# An antibody Fv against a Microbacteriaceae heavy metal transporter

The binder covers a patch made of a helix, the face and edge of a β-sheet, and neighbouring loops that include the N-terminus. This surface belongs to a heavy metal transporter from Microbacteriaceae, possibly just one domain of it. All structures and binding effects here are computed, not measured.

Target: MTNTWAAPVTGLTCNGCVTTVTSQVTEIDGVTSVNVELVQGGTSTLTVYADREISDEEVQAALTAGGAFQLAR

Starting Fv: VH: EVQLVESGGGLVQPGGSLRLSCAASGFTFSKYPMNWVRQAPGKGLEWVSYIRAKSDTTYYADSVKGRFTISRDNAKNSLYLQMNSLRAEDTAVYYCARMSRSYVTNTVSIKIDYWGQGTLVTVSS VL: DIVMTQSPLSLPVTPGEPASISCRSSQSLTHSNGITFLDWYLQKPGQSPQLLIYLASNRDSGVPDRFSGSGSGTDFTLKISRVEAEDVGVYYCMQQVETITFGQGTRLEIK

Structure prediction before any mutation:
Amino acid sequence: MTNTWAAPVTGLTCNGCVTTVTSQVTEIDGVTSVNVELVQGGTSTLTVYADREISDEEVQAALTAGGAFQLAR
Amino acid sequence: EVQLVESGGGLVQPGGSLRLSCAASGFTFSKYPMNWVRQAPGKGLEWVSYIRAKSDTTYYADSVKGRFTISRDNAKNSLYLQMNSLRAEDTAVYYCARMSRSYVTNTVSIKIDYWGQGTLVTVSS
Amino acid sequence: DIVMTQSPLSLPVTPGEPASISCRSSQSLTHSNGITFLDWYLQKPGQSPQLLIYLASNRDSGVPDRFSGSGSGTDFTLKISRVEAEDVGVYYCMQQVETITFGQGTRLEIK
């Protein structure tokens, strides 16, 4: 239950974007917690806790489903 | 309304086996990770096992690894605990417990939000 | 692997008075982003446990605002501003940083 994934993310411009990102990313099967450290208009940090390893591809897919959010790595 | 109903508890001899069931209703069972948590008479809570919503990942407390197996049947809305090689120290009320999402500022996290009423397992000669 | 230690183990309280329960963990439960993976549960006499507080300080739906949680790192506190008769039971802290571990419980009683 202690797999941690984190990456920088761009495209988050408001608190509504945070809700969208967290809601989409939590739908990834195995995800137990999601946190966003918001930097509006800049590079935010997305942290994902899961019961399995999480791939960048899965997270980017969830981000894309929510909007114009991009992993910055 | 969310309901979790455990069954299958009873008296069993040391070294024996028992299978617990938990019937879920009032929610989409297949979307929720599940736990077993036990409580020996007069004692505190002890986590036993976890299973992911899609049933392909399981975790166990060290005290039960190799003896207990958690499983689920999402079509039947049921959670199971197969208990083998039972010992006196396994005597407890066993609770079925659901994990669900909570939403706070910038964070979504899971928590145990509903517990069944429990089923008593007694391991004694 | 993470040990959760509660104090006191027994807490007699006069109705209307405040109560405070301590929980300490053998390792930090706080991630570098400030998230603290500590929950509090109440088990009333003859009942199953129920969630009170999650992520150290957030009350679950329907939990009265006389309950509050605080702390970070390895030190956590549950406070009840004015104890009511319905608050009797055993309180458990729980971590989920590494598997799941409960504290040994604090029995709150009316004296």

Binder residues carry H: for the heavy chain or L: for the light chain, and unprefixed residues are the target's. Numbering is sequential along each chain. Each candidate is built on and compared with the parent, the best design so far.

## The N-terminus and other loops

Is T to K at position H:57, with E to M at position L:98, an upgrade?

Prediction: No, a downgrade. In CDR-H2, the lysine reaches the backbone of D51, which threonine only grazes, but H:Y50 loses its hold on D51 and M1. In CDR-L3, methionine merely brushes M1 and T2, whereas glutamate rests against T2. The new hydrogen bond apparently cannot repay these losses.

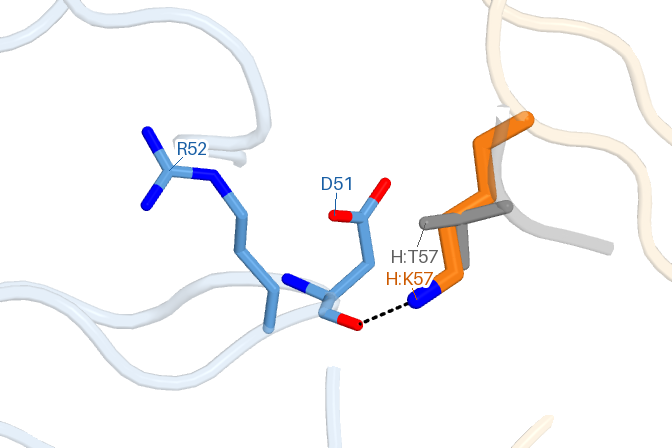
T to K at position H:57 near D51 and R52, with the old side chain gray, the new one orange and target residues blue. Throughout, dashed lines are the polar contacts of just the one model drawn; the discussion ignores those that don't recur across predictions.

Should I prioritize a candidate with R to A at position H:101, I to L at position H:110 and I to F at position L:100?

Prediction: No, expected binding falls sharply. In the parent, H:R101 hydrogen-bonds to T26 on the helix, H:I110 lies against T32, and L:I100 against M1. The candidate has no reliable pose, so the damage cannot be traced to one change.

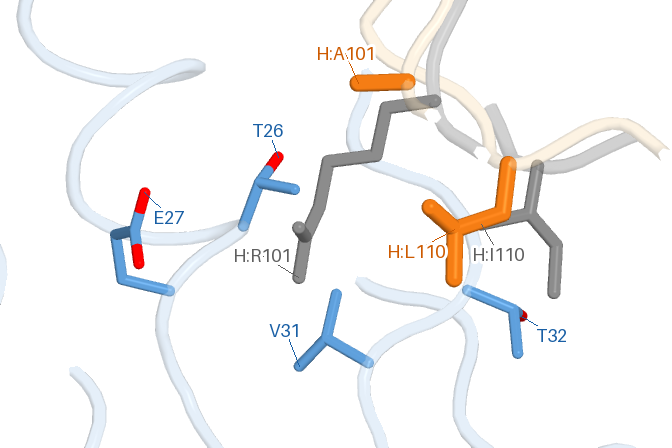
R to A at position H:101 and I to L at position H:110, with T26, E27, V31 and T32.

Which tag suits I to S at position L:100: better, worse or tie?

Prediction: Worse. Isoleucine gives M1 a nonpolar surface to rest on, which a small, polar serine probably cannot supply. The modelled pose is too uncertain to confirm this.

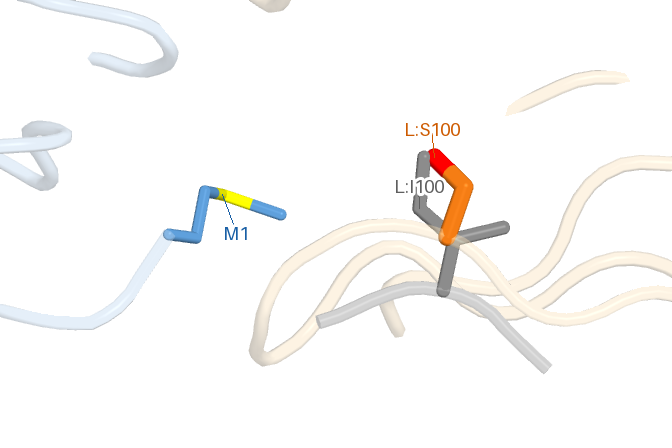
I to S at position L:100, beside M1.

## The sheet face and the helix

Might you tell me whether T to Y at position H:57, with N to H at position L:33, makes a weaker or stronger binder?

Prediction: A much weaker one. The parent's H:T57 skims D51, while L:N33 in CDR-L1 hydrogen-bonds to N35 and Y49 on the sheet. Either new ring could crowd its site, but no dependable pose emerges to show it.

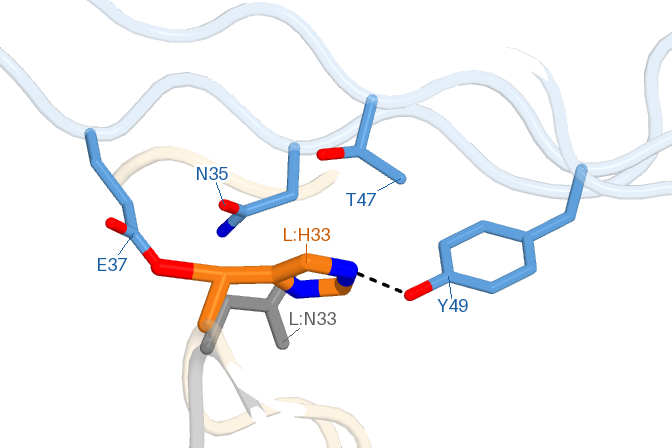
N to H at position L:33, among N35, E37, T47 and Y49.

Do Y to R at position H:103, N to D at position L:33 and D to A at position L:60 strengthen or weaken binding?

Prediction: They strengthen it greatly, and this candidate becomes the parent. In CDR-H3, tyrosine hardly reaches the helix, whereas arginine lies along T19 and hydrogen-bonds to its backbone and to T22 and S23. A long hydrogen-bond donor plausibly suits this hydroxyl-rich surface. L:D33 keeps the bonds to N35 and Y49, and L:60 makes no lasting contact either way. Arginine offers the most visible explanation, but its share is not isolated.

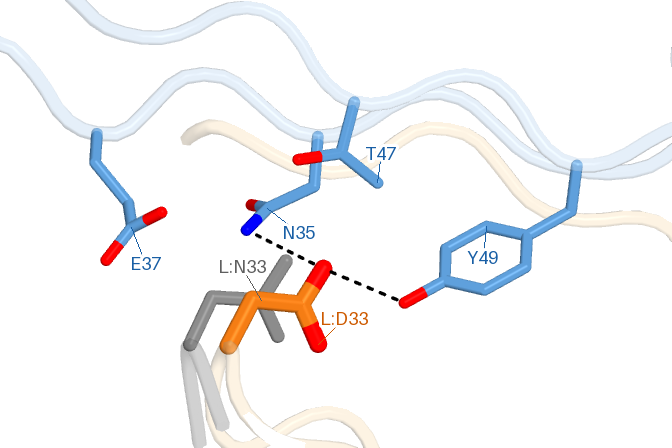
N to D at position L:33, with N35, E37, T47 and Y49.

Does Y to W at position H:59, with V to E at position H:108, improve complementarity?

Prediction: No, binding worsens. Tryptophan lies against D51 but gives up tyrosine's hydrogen bonds to the M1 and D51 backbones. Glutamate keeps valine's backbone pairing with V34 and adds bonds to T26 and S33, while H:R101 loses its bond to the T26 side chain. The missing tyrosine hydroxyl or a partly buried charge could be the cost.

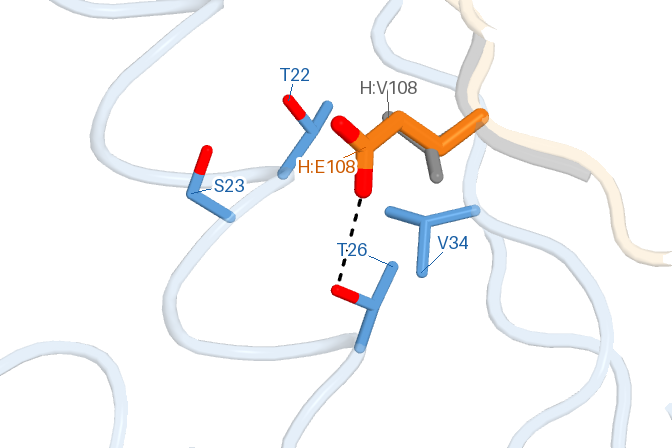
V to E at position H:108, near T22, S23, T26 and V34.

Is D to P at position L:33 an upgrade?

Prediction: No, a large downgrade. Aspartate hydrogen-bonds to N35 and Y49, while proline has no polar side chain and only grazes N35. Bonds from H:R101 and H:R103 to the helix also disappear, suggesting that this site helps seat the whole Fv.

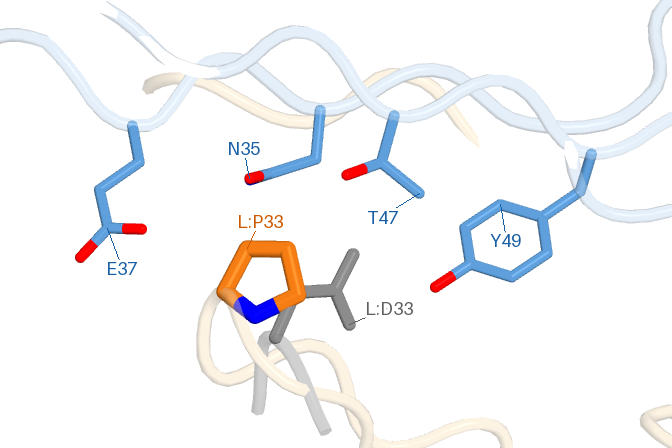
D to P at position L:33, facing N35, E37, T47 and Y49.

Should I prioritize R to K at position H:101?

Prediction: Yes, expected binding rises, and the lysine is carried forward. It keeps arginine's hydrogen bonds to T26, adds one to the V31 backbone and rests against T32. Its compact charged tip may fit better among the backbone carbonyls where the helix ends.

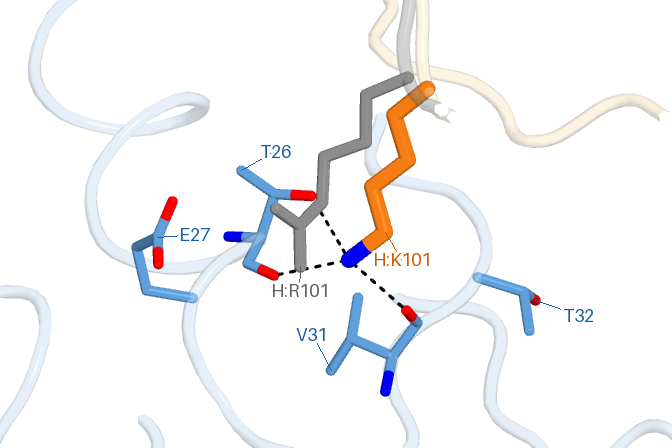
R to K at position H:101, with T26, E27, V31 and T32.

## The D51 loop and the CDR-H3 contacts

Is Y to L at position H:50 better, worse or a tie?

Prediction: Far worse. This CDR-H2 tyrosine lies against M1 and D51 and hydrogen-bonds to D51, whereas leucine keeps no stable contact. H:Y59 picks up a bond to D51, but that seems a poor substitute for the lost ring and hydroxyl.

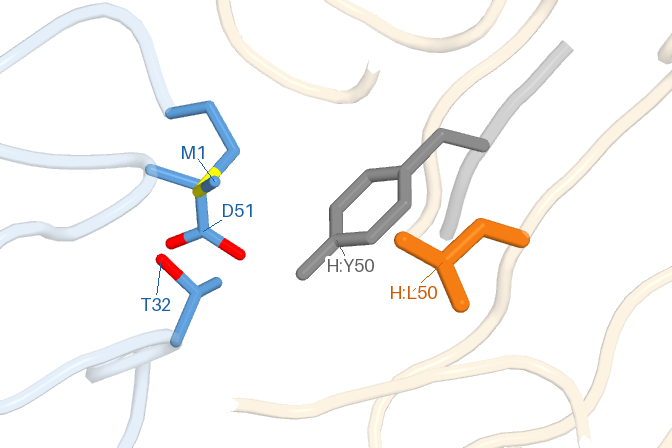
Y to L at position H:50, near M1, T32 and D51.

Could you tell me whether I to T at position H:110, with T to Q at position L:99, gives a weaker or stronger binder?

Prediction: A far weaker binder. Threonine retains the backbone pairing with T32 and even adds a hydrogen bond there. L:99 only skims M1 before and after, but its neighbour L:I100 loses contact with M1. Reduced nonpolar packing may outweigh the extra bond, though either change could be responsible.

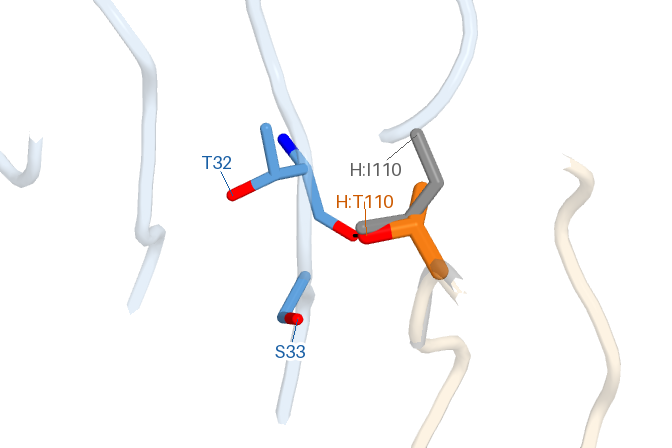
I to T at position H:110, beside T32 and S33.

Do R to G at position H:103 and V to M at position L:97 strengthen or weaken binding?

Prediction: They weaken it greatly. Glycine gives up all of arginine's contacts with T19, T22 and S23, while L:97 keeps its backbone bond to T2. Losing the grip on the helix is the likelier cause.

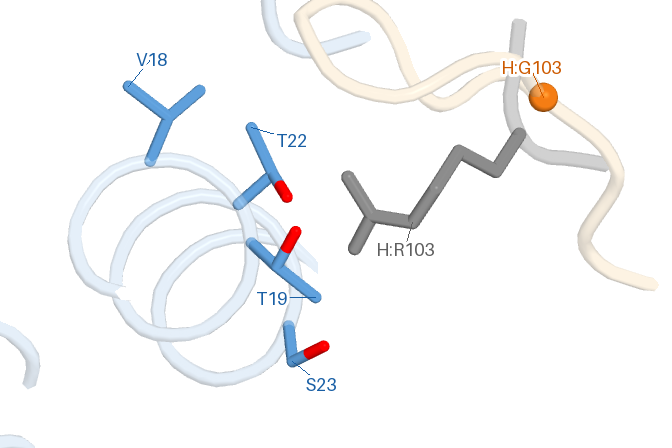
R to G at position H:103, opposite V18, T19, T22 and S23.

Do S to G at position H:100, I to L at position H:110 and H to M at position L:31 improve complementarity?

Prediction: No, binding is about unchanged, and the parent stays. H:100 remains out of contact, leucine meets T32 as isoleucine does, and methionine replaces histidine against Y49. H:K101 trades its hydrogen bonds to T26 and V31 for a salt bridge with E27. A tie like this can hide opposing effects.

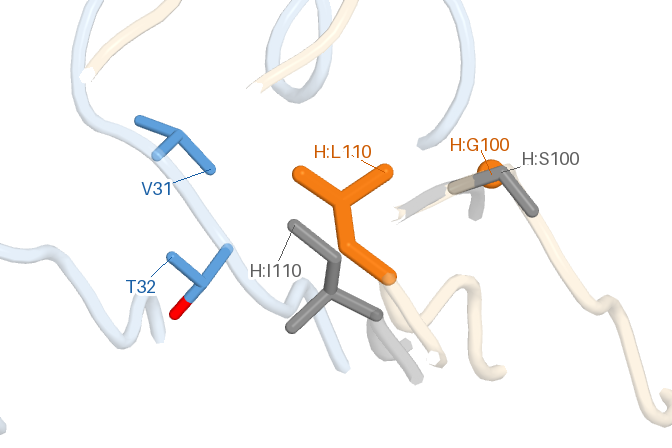
S to G at position H:100 and I to L at position H:110, with V31 and T32.

Is I to L at position H:110, by itself, an upgrade?

Prediction: No, a large downgrade. The T32 contacts persist, but H:K101 loses its bonds to the T26 side chain and V31 backbone, this time without gaining E27. Isoleucine's β-branched, nonpolar shape may help position the loop. The previous candidate's other changes, singly or together, apparently offset this cost.

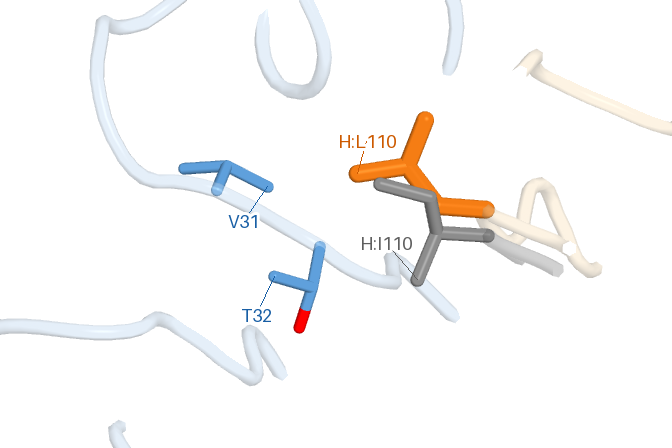
I to L at position H:110, next to V31 and T32.

## Y49 and the rim of the site

Should I prioritize H to M at position L:31 with Q to R at position L:96?

Prediction: Yes, expected binding rises, and both changes pass into the parent. Methionine, like histidine, lies against Y49, and its flexible nonpolar chain may suit that ring better. In CDR-L3, arginine loses the backbone bond from L:96 to T2 and only brushes T2 and S33, while framework residue H:W47 gains contact with M1. These contacts do not settle which change helps.

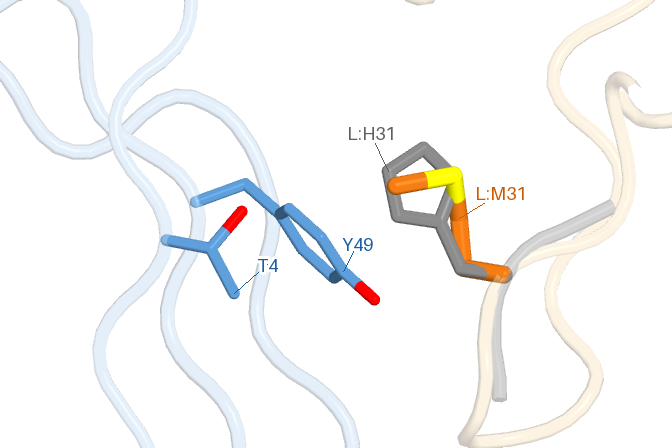
H to M at position L:31, with T4 and Y49.

Which tag fits R to Y at position H:52 with R to K at position H:103: better, worse or tie?

Prediction: Worse, by a wide margin. H:R52 forms salt bridges with D29 and D51 despite the like charge of nearby R52, and tyrosine offers only packing. Lysine at H:103 bonds to T19 but misses T22 and S23. H:Y50 also loses its bond to D51. Both arginines probably matter, since their broad charged tips can engage several partners at once.

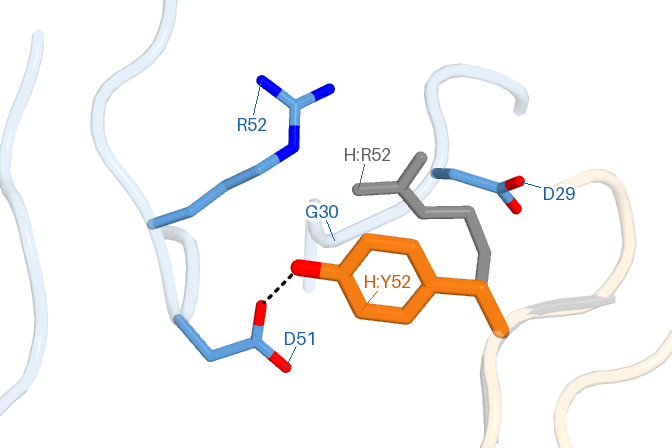
R to Y at position H:52 near D29, G30, D51 and R52, with the old binder laid onto the new pose.

Might you tell me whether Y to F at position H:50, N to Q at position H:106 and I to P at position L:100 make a weaker or stronger binder?

Prediction: A weaker one. Without the hydroxyl, H:F50 loses the D51 hydrogen bond and slips off M1. Proline also loses isoleucine's contact with M1. Glutamine preserves the packing on V18 and backbone pairing with V36, so the other changes are likelier causes.

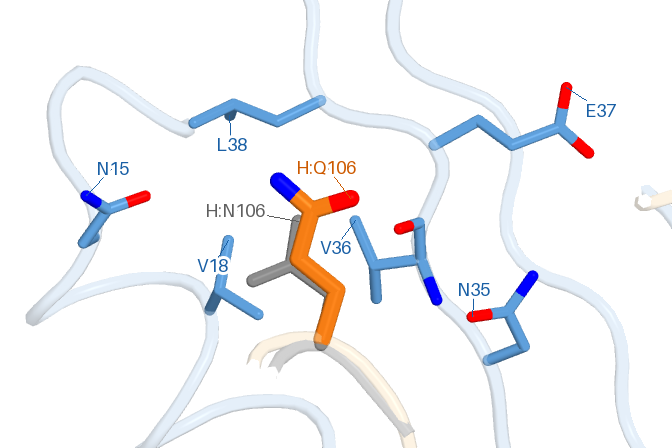
N to Q at position H:106, among N15, V18, N35, V36, E37 and L38.

## What this target wants from a binder

The best design, predicted to bind far better than the start, carries H:K101, H:R103, L:M31, L:D33, L:A60 and L:R96.

Final Fv: VH: EVQLVESGGGLVQPGGSLRLSCAASGFTFSKYPMNWVRQAPGKGLEWVSYIRAKSDTTYYADSVKGRFTISRDNAKNSLYLQMNSLRAEDTAVYYCARMSKSRVTNTVSIKIDYWGQGTLVTVSS VL: DIVMTQSPLSLPVTPGEPASISCRSSQSLTMSDGITFLDWYLQKPGQSPQLLIYLASNRASGVPDRFSGSGSGTDFTLKISRVEAEDVGVYYCMQRVETITFGQGTRLEIK

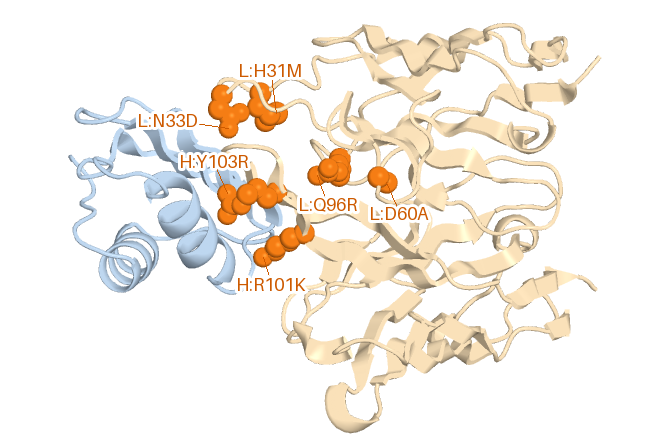
The final complex, with the target pale blue, the binder pale orange and side chains that differ from the start as orange spheres.

The predictions favor a CDR-H3 that pairs its backbone with T32, V34 and V36 through H:110, H:108 and H:106, with isoleucine at H:110. Along the helix they favor long, positively charged donors: lysine at H:101 and, though never tested alone, arginine at H:103.

The acidic D29 and D51 appear to suit arginine at H:52, with tyrosines at H:50 and H:59 supplying rings and hydroxyls. M1 is best served by nonpolar packing such as that of L:I100. On the sheet, the models favor a small hydrogen-bonding side chain at L:33 for N35 and Y49, and accommodate methionine at L:31.

They argue against proline at L:33, leucine at H:50, serine at L:100 and a lone switch to leucine at H:110. An added hydrogen bond is no guarantee of better predicted binding, especially when neighbouring contacts are lost in exchange.